Designing an antibody Fv against a DUF4160 domain-containing protein

The target, a DUF4160 domain-containing protein from Alphaproteobacteria: MPTVAWILGYAIVFFFEDHAPPHFHVRGKGVEAKFDLAELTLVEIKGQLRPAEIRAIRDWARRHLPALYRAWNMVQDGETPPRIGG

The starting Fv, numbered sequentially along each chain: VH: EVQLVESGGDLVKPGGSLKLSCAASRFTLSSYTMSWVRQTPDKRLEWVATIKPKGGATYYPDSVKGRFTISRDNAKNTLYLQMSSLRSEDTAMYYCARSKNNLMDYWGQGTSVTVSS VL: DVVMTQTPLSLPVSLGDQASISCRSSQSLLYSSDDSELHWYLQKPGQSPKVLMYKASNRFSGVSDRFSGSGSGTDFTLKISRVEAEDLGVYFCSQLLMHPPTFGAGTKLELK

A model of the two together, with the target as the first chain:
């Protein structure tokens, strides 16, 4: 379960052998959330993220979208992705 | 040297079905991301289907989703594309391709599919 | 979808000319400070596409040093320093990084 970044104290995480569509997970502070990569939509959540936190995560993800897709592709191939800025 | 050989292309009527094969040599097909890419008569390249290694997750564009199925037979080291409900716009040369590190590094020679009344 | 735009679509040349082909992506392909996931393929007449350049500037094995690639993010260029007959065909840029994989429309390098 590689962590590629920390944003506002949340870990940005990818799971090996995860299913399409491409997505990343946000974990921490009692939150487990899932964002797709295609539109950066919050598609699943346990716990709460404040609207400002959602905007910050989405803005960061938009700036790093190629790296996030690369990380998704790497974990689907069983490889550990590198850290992404942040 | 890696080799990919497609077969099964044919002339079919609209609404028909066809199964394409891609025999792989000198590498283990199930260890790589494998794709089908078609080249339409105007020479444009269009991605059609992908199967990931190991867990075998599959991906399709909306244009073929629900009509085409990518699969593989690990024992035969062979990739397949099952096509159904074929339309005239599916007319193309169909290539199988191997991917590594987000690069389609080897392509087969192609097999021709024509969908015509 | 990431749209890949190539210019020109046809490039007539004489043997020995320098040639330049442009590719622009609708979204950045820059995945690290120095690396963009942009690839070039050459399809010679009667053949399937073959990889020519990967990650914008890296020549694939066996590719002549007459080919060079440059650019980053959204704007990329492929150059041929001296065109030879074996270079004729259609050049495609592509990205497989962002779903779905997409290709440029191709640039046909052909004799005047």
């Amino acid at each position: 379960m590689p962590t590629v970044a920390w944003i506002l104290g949340y870990a940005i995480v990818f799971f090996f052998e995860d299913h399409a569509p491409p997505h990343f997970h946000v974990r921490g502070k009692g939150v487990e959330a899932k964002f797709d990569l295609a539109e950066l939509t919050l598609v699943e959540i346990k716990g709460q993220l404040r609207p400002a936190e959602i905007r910050a995560i989405r803005d960061w993800a938009r700036r790093h979208l190629p790296a996030l897709y690369r990380a998704w592709n790497m974990v689907q191939d069983g490889e550990t992705p590198p850290r992404i800025g942040g | 040297e890696v080799q990919l050989v497609e077969s099964g292309g044919d002339l079919v009527k609209p609404g028909g079905s066809l199964k394409l094969s891609c025999a792989a040599s000198r590498f283990t097909l199930s260890s790589y991301t494998m794709s089908w890419v078609r080249q339409t008569p105007d020479k444009r390249l269009e991605w059609v289907a992908t199967i990931k290694p190991k867990g075998g997750a599959t991906y399709y564009p909306d244009s073929v989703k629900g009509r085409f199925t990518i699969s593989r037979d690990n024992a035969k080291n062979t990739l397949y594309l099952q096509m159904s409900s074929l339309r005239s716009e599916d007319t193309a040369m169909y290539y199988c391709a191997r991917s590594k590190n987000n690069l389609m590094d080897y392509w087969g020679q192609g097999t021709s599919v024509t969908v015509s009344s | 979808d990431v749209v890949m735009t190539q210019t020109p679509l046809s490039l007539p040349v004489s043997l020995g000319d320098q040639a330049s082909i442009s590719c622009r992506s609708s979204q950045s392909l820059l995945y690290s400070s120095d690396d963009s996931e942009l690839h070039w393929y050459l399809q010679k007449p009667g053949q399937s596409p073959k990889v020519l350049m990967y990650k914008a500037s890296n020549r694939f094995s066996g590719v002549s040093d007459r080919f060079s690639g440059s650019g980053s993010g959204t704007d990329f260029t492929l150059k041929i320093s001296r065109v030879e007959a074996e270079d004729l065909g259609v050049y495609f840029c592509s990205q497989l990084l962002m779903h779905p994989p997409t290709f440029g429309a191709g640039t046909k390098l052909e004799l005047k």

All structures and binding effects described here are computed predictions, not measurements.

1. Heavy-chain G55, in CDR-H2, makes no lasting contact with the target. Is G55N a gain-of-affinity replacement? Yes, predicted affinity improves. The asparagine brushes target D18 and Q76, probably giving the loop a polar foothold that glycine, with no side chain, cannot offer. This design becomes the running best.

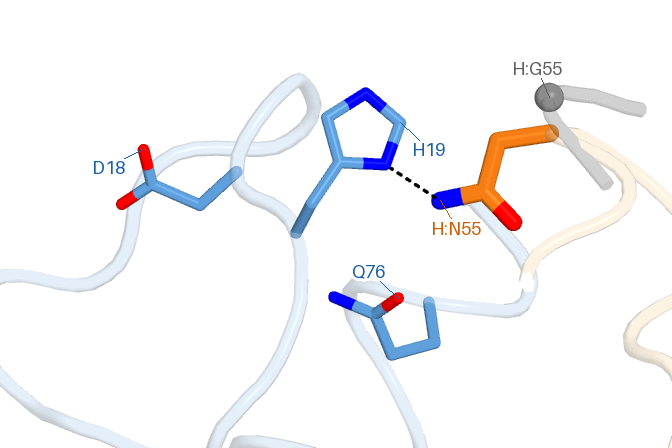
Heavy-chain G55N near target D18, H19 and Q76, with the old residue gray, the new one orange and the target's residues blue. Each close-up shows one of several predicted models, with close polar atoms joined by dashes; the discussion ignores those that don't recur across predictions.

2. Light-chain Y31 (CDR-L1) rests against target P66 and R70, and light-chain M98 (CDR-L3) against target Y69. Would you regret ordering Y31T+M98F? No, predicted binding improves. The threonine meets target P66, A67 and R70, while the phenylalanine covers L65, P66 and Y69. An aromatic ring plausibly suits that hydrophobic stretch of helix, though the credit cannot be divided. Both replacements carry forward.

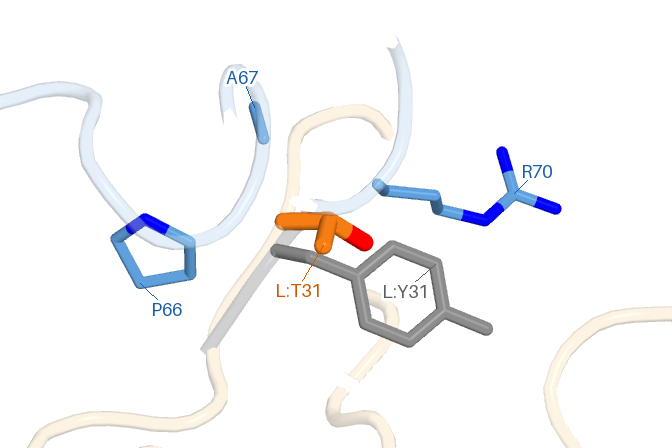
Light-chain Y31T beside target P66, A67 and R70.

3. Light-chain S32, in CDR-L1, has no steady partner on the target. How would you describe the impact of S32T on binding? Negligible, by prediction. The threonine only grazes target R70, so its extra methyl group probably buries little surface. The running best keeps serine.

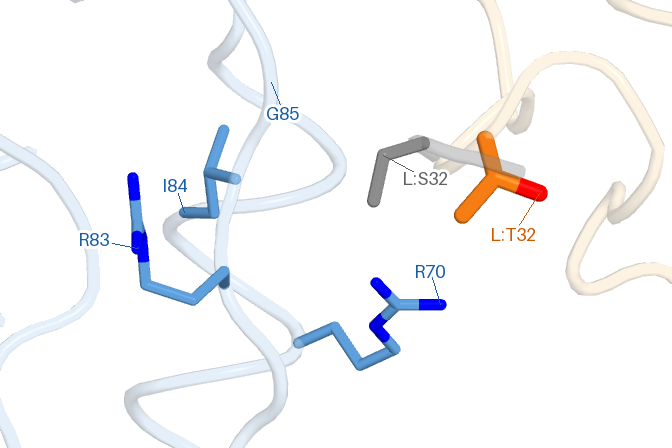
Light-chain S32T with target R70, R83, I84 and G85.

4. Heavy-chain N101 (CDR-H3) lightly touches target E79, and light-chain F98 covers target L65, P66 and Y69. Does N101R+F98W sacrifice binding strength? Yes, the predicted loss is large. The complex can no longer be modelled with confidence, so there are no new contacts to interpret. Both side chains grow, and either could disrupt the fit. Neither is kept.

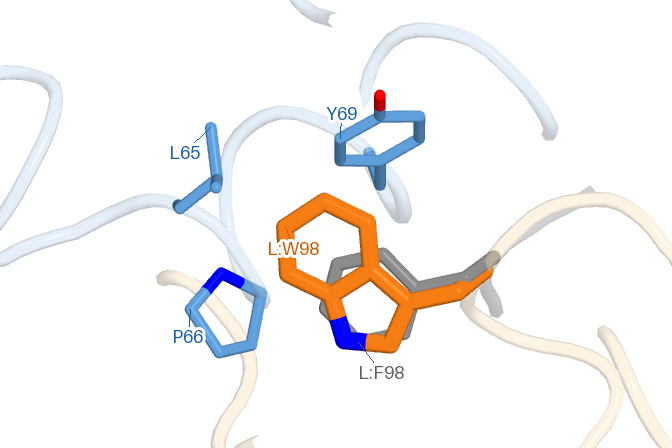
Light-chain F98W, laid onto the earlier design's pose, with target L65, P66 and Y69.

5. Heavy-chain N102, in CDR-H3, hydrogen-bonds to target N73. Would N102I make the binder better? Probably, yes: predicted binding improves. Isoleucine gives up the hydrogen bond and settles against target R70 and N73. Even polar residues have carbon-rich portions, and covering them with a compact hydrophobic group may be worth more than the lost bond. I102 joins the running best.

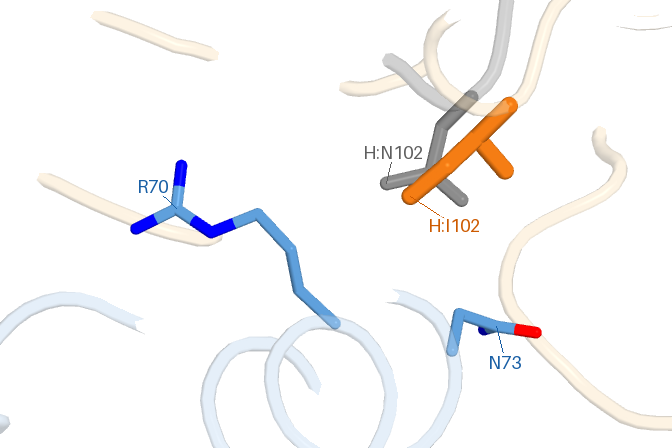
Heavy-chain N102I beside target R70 and N73.

6. Light-chain T31 touches target P66, A67 and R70 and hydrogen-bonds to R70, while light-chain H99 (CDR-L3) skims target P22 and Y69. What verdict describes the predicted binding consequence of T31D+H99L? Decline, and a steep one. The binder adopts a different pose, with D31 against target T80 and L99 against target R70. The pair apparently undermines the original arrangement, but this step cannot show which replacement is responsible. The running best stands.

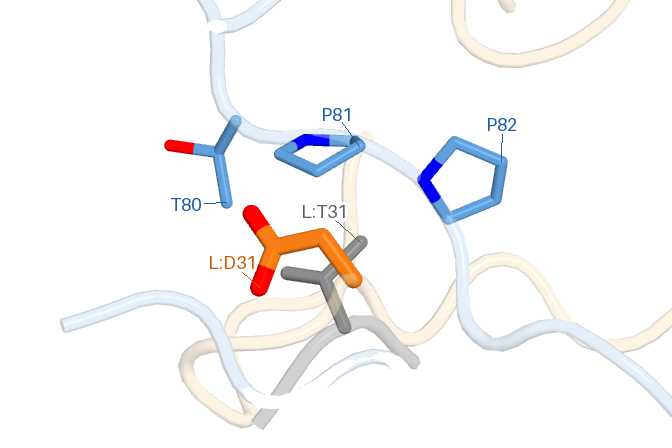
Light-chain T31D near target T80, P81 and P82, with the old binder laid onto the new pose.

7. Light-chain L97, in CDR-L3, lies against target P66, Y69 and R70 and has a backbone hydrogen bond to target N73. Is L97V a gain-of-affinity replacement? No, predicted affinity is about the same. Valine keeps the backbone bond and the P66 and Y69 contacts but loses R70. Meanwhile, heavy-chain K52 gains contact with target W72 and a hydrogen bond to N73, so gains may offset the loss. Leucine stays in the running best.

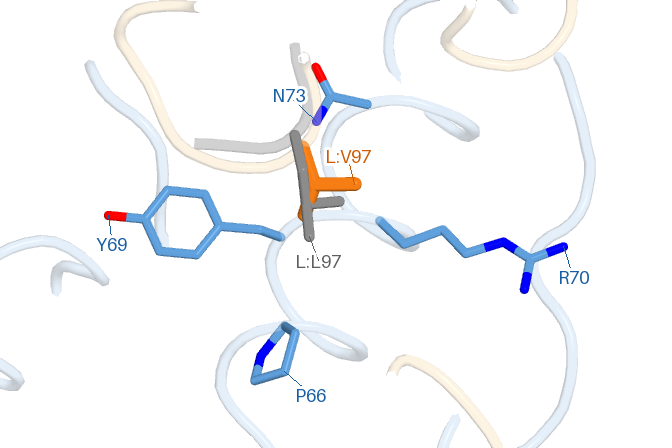
Light-chain L97V with target P66, Y69, R70 and N73.

8. Light-chain T31 still sits against target P66, A67 and R70, hydrogen-bonded to the arginine. Would you regret ordering T31D by itself? Probably; predicted binding gets far worse. Aspartate forms a salt bridge with target R70, but it loses A67, and light-chain D35 loses its own bridge to R70. Despite a few contacts gained elsewhere, the likely result is one bridge traded for another and a charge placed against nonpolar P66. T31 stays, and this replacement alone could account for the drop in step 6.

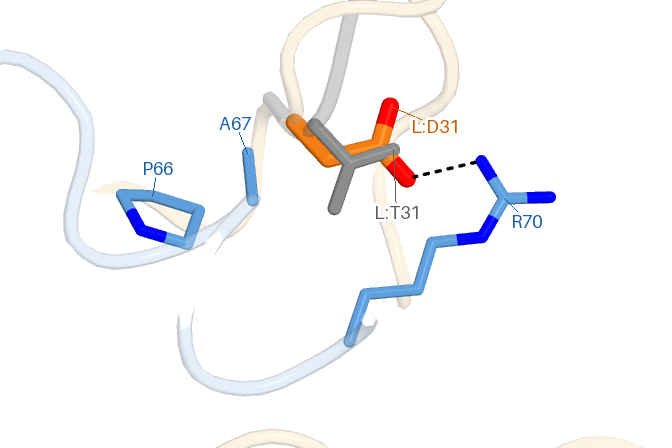
Light-chain T31D beside target P66, A67 and R70.

9. In CDR-L3, light-chain L96 only grazes target N73, while light-chain L97 meets target P66, Y69 and R70 and bonds to N73 through the backbone. How would you describe the impact of L96E+L97V? Positive for predicted binding. E96 still just grazes N73, and V97 retains Y69, R70 and the backbone bond. Heavy-chain K52 trades a salt bridge with target D77 for contacts with W72 and N73, and heavy-chain Y59 gains a hydrogen bond to the backbone of target A20. Since L97V alone was neutral, the glutamate probably matters, alone or with valine, though its own contacts do not explain why. Both carry forward.

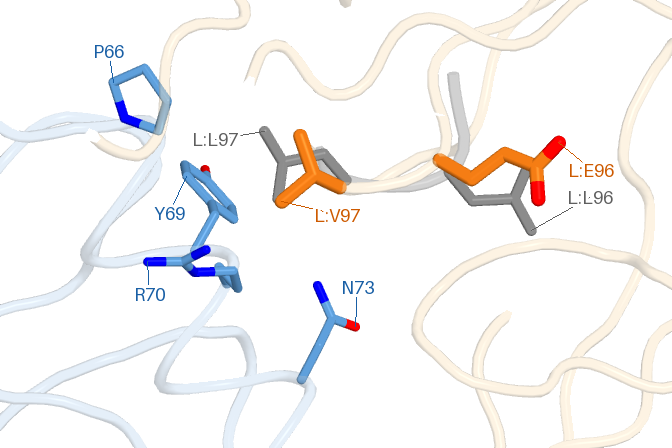
Light-chain L96E+L97V with target P66, Y69, R70 and N73.

10. Heavy-chain I102 nestles against target R70 and N73. Does I102F sacrifice binding strength? Yes, predicted strength falls sharply. The ring keeps both contacts and reaches target M74, but CDR-H2 changes partners. Heavy-chain K52 leaves target W72 and N73 for D77, heavy-chain Y59 swaps its bond to target A20 for one to Q76, and heavy-chain N55 leans on target E17. The ring may be too bulky to let the heavy chain seat as before. Isoleucine stays.

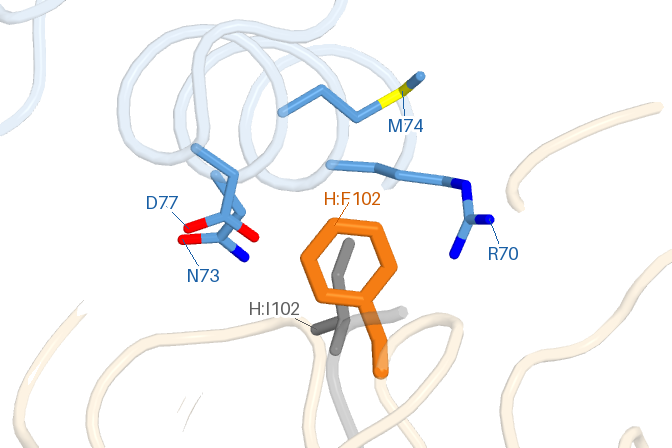
Heavy-chain I102F with target R70, N73, M74 and D77.

11. In CDR-H1, heavy-chain S30 has no regular target contact, and heavy-chain T33 hydrogen-bonds to target D77. Would S30E+T33S make the binder better? Probably not; predicted binding looks unchanged. E30 finds no partner either, and S33 only brushes D77. That hydrogen bond may contribute little, unless the glutamate masks its loss. Neither replacement is kept.

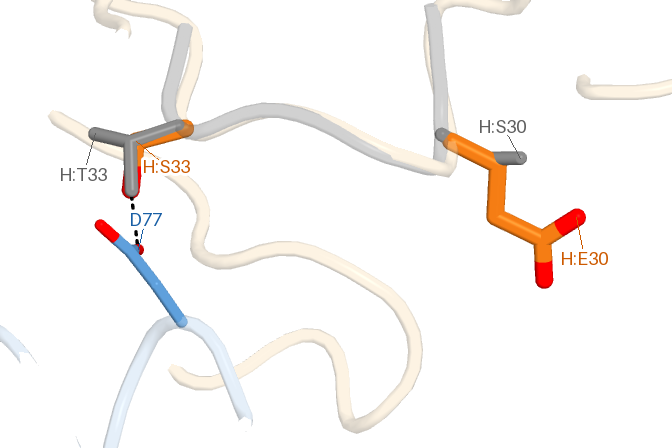
Heavy-chain S30E+T33S with target D77.

12. Heavy-chain Y59, in CDR-H2, leans on target W72 and hydrogen-bonds to the backbone of target A20. What is the predicted binding consequence of Y59N? Decline. Asparagine makes no lasting contact, heavy-chain K52 loses target W72 and N73, and light-chain H99 loses target P22. The shorter side chain probably cannot span the gap, whereas tyrosine engages both helix and loop and may steady its neighbors. The running best keeps Y59.

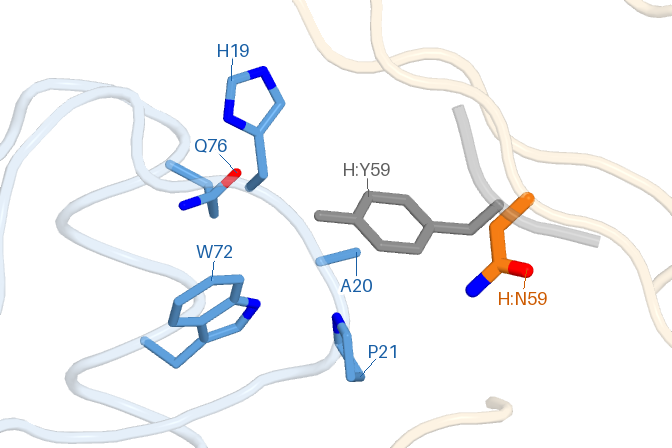
Heavy-chain Y59N with target H19, A20, P21, W72 and Q76.

13. Heavy-chain N55 now hydrogen-bonds to the backbone of target E17, and light-chain V97 touches target Y69 and R70, with its backbone bond to N73. Is N55R+V97L a gain-of-affinity pair? No, it reduces predicted affinity. R55 lies against target F16 and D18 without the hydrogen bond, L97 regains target P66, and heavy-chain A57 meets target D18. Leucine and valine were interchangeable in step 7, which casts suspicion on the arginine, but that comparison preceded E96, so the cause is uncertain. Both are discarded.

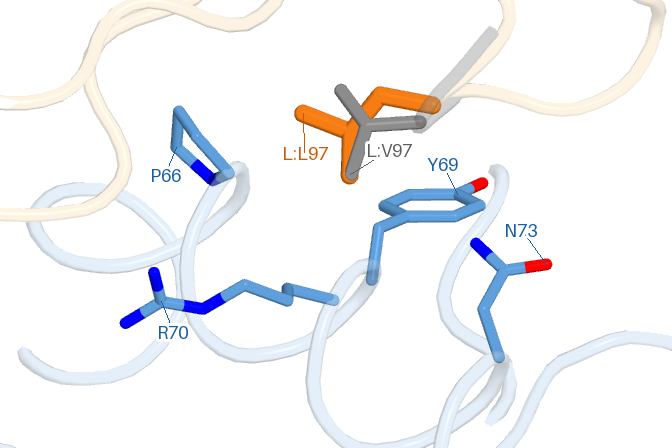
Light-chain V97L with target P66, Y69, R70 and N73.

14. In the running best, light-chain S32 now just reaches target R70. Would you regret ordering S32T in this setting? Not really; predicted binding is essentially unchanged. The threonine has no steady contact. Light-chain T31 loses a hydrogen bond to target R70, while light-chain E37 gains a salt bridge to it, heavy-chain Y59 bonds to target Q76 and light-chain H99 meets target Y69. These shifts seem to cancel, and serine stays.

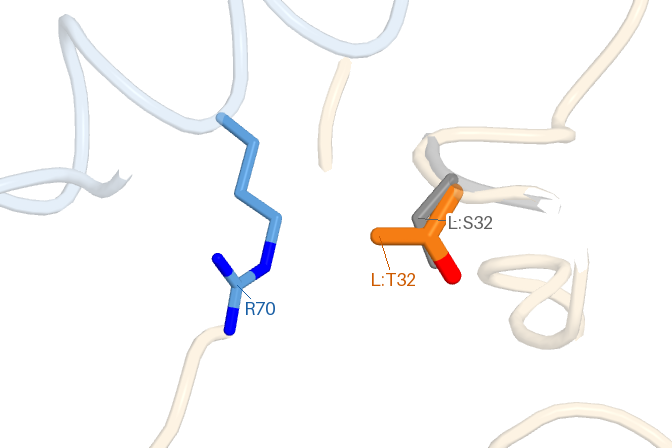
Light-chain S32T near target R70.

15. Light-chain H99 rests against target P22. How would you describe the impact of H99L alone on binding? Positive, the prediction says. Leucine touches the same proline, and its nonpolar side chain probably matches that ring better than polar histidine does. L99 enters the running best, a reminder that a useful replacement can be hidden by its partner, as may have happened in step 6.

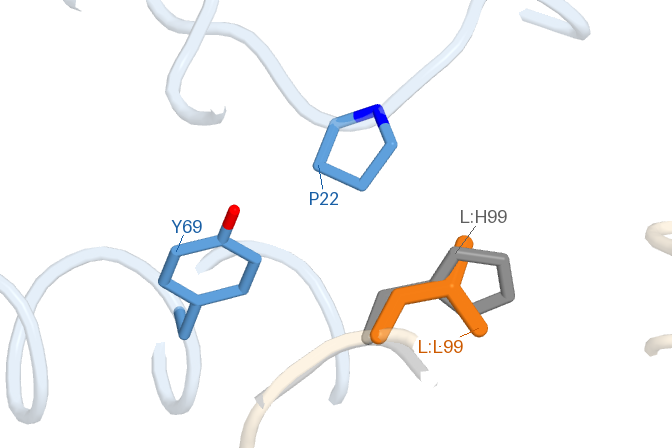
Light-chain H99L with target P22 and Y69.

16. Light-chain E96 has only a glancing contact with target N73. Does E96M sacrifice binding strength? Yes, predicted strength drops. Methionine touches N73 just as faintly, and heavy-chain N55 loses a backbone hydrogen bond to target H19. Direct contacts explain little here, but together with step 9 this suggests an indirect benefit from glutamate, perhaps through charge or loop shape. E96 stays.

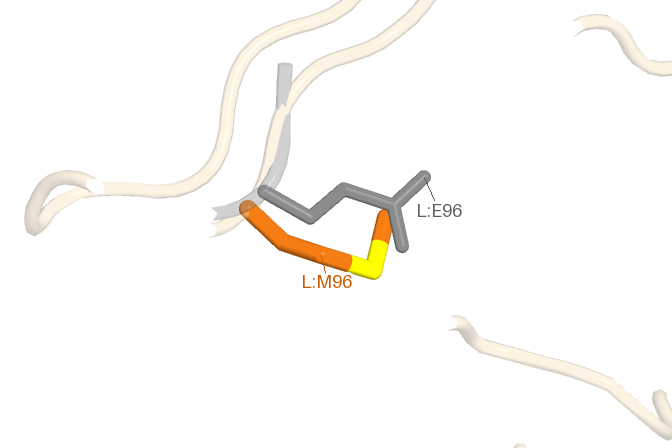
Light-chain E96M, with no target residue close enough to be drawn.

17. Light-chain F98 spreads over target L65, P66 and Y69. Would F98W alone make the binder better? Probably not; predicted binding looks worse. Tryptophan touches the same residues, so the contacts do not reveal the cause, though its double ring may fit this patch less comfortably. It may also have contributed to the loss in step 4. Phenylalanine is retained.

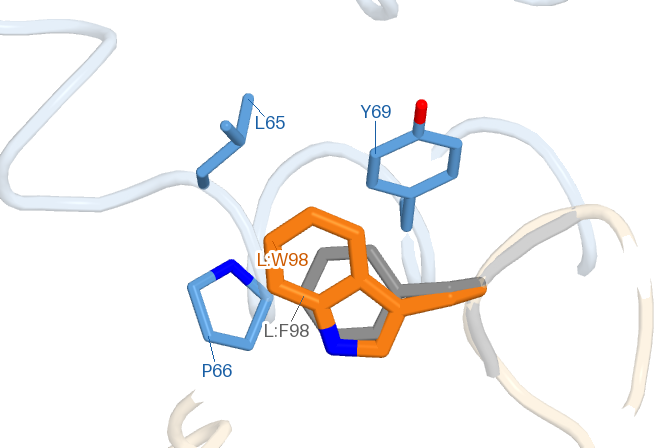
Light-chain F98W against target L65, P66 and Y69.

18. Light-chain F98 again starts against target L65, P66 and Y69. Which word sums up the predicted binding consequence of F98Y? None, or nearly so. Tyrosine preserves those contacts, although heavy-chain N55 loses its backbone bond to target H19 and heavy-chain A57 slips off that residue. The patch seems to accept a single ring with or without a hydroxyl. The running best keeps F98.

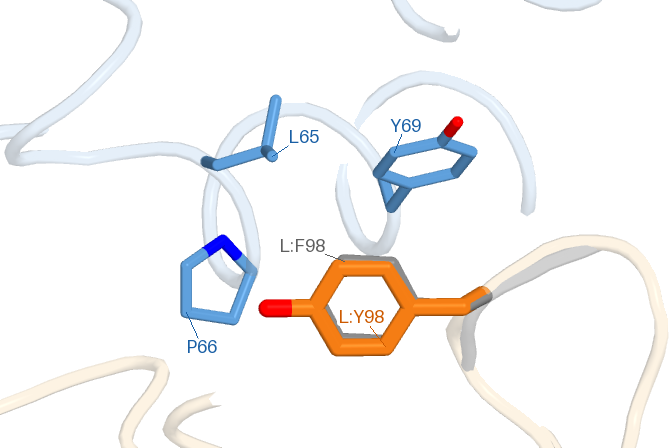
Light-chain F98Y against target L65, P66 and Y69.

The best design overall comes from step 15, with heavy-chain G55N+N102I and light-chain Y31T+L96E+L97V+M98F+H99L. Its interface is modelled with confidence, and it is predicted to bind far better than the starting Fv.

Its sequence: VH: EVQLVESGGDLVKPGGSLKLSCAASRFTLSSYTMSWVRQTPDKRLEWVATIKPKNGATYYPDSVKGRFTISRDNAKNTLYLQMSSLRSEDTAMYYCARSKNILMDYWGQGTSVTVSS VL: DVVMTQTPLSLPVSLGDQASISCRSSQSLLTSSDDSELHWYLQKPGQSPKVLMYKASNRFSGVSDRFSGSGSGTDFTLKISRVEAEDLGVYFCSQEVFLPPTFGAGTKLELK

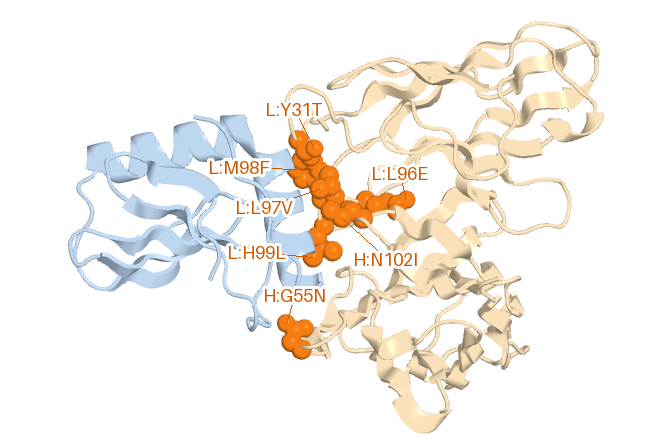
The final complex, with the target pale blue, the binder pale orange and the side chains that differ from the start as orange spheres.

The predictions favor a binder that holds both the target's helical face from L65 to D77 and its loop from D18 to P22. On the helix, they favor phenylalanine or tyrosine at light-chain 98 over target L65, P66 and Y69, and valine or leucine at light-chain 97, whose backbone bonds to target N73. Target R70 is well served by a neutral hydrogen-bonding threonine at light-chain 31 and a compact hydrophobic isoleucine at heavy-chain 102. Glutamate is preferred at light-chain 96, despite hardly touching the target.

Along the target's loop, the predictions favor asparagine at heavy-chain 55 for hydrogen bonds to D18, H19 and nearby Q76, tyrosine at heavy-chain 59 to link A20 with W72, and leucine at light-chain 99 against P22. Heavy-chain K52, T33, P53 and A57 complete the interface. The replacements to avoid, by these predictions, are aspartate at light-chain 31, phenylalanine at heavy-chain 102, tryptophan at light-chain 98, methionine at light-chain 96 and asparagine at heavy-chain 59. Arginine at heavy-chain 55 or 101 is suspect, though neither was tried alone.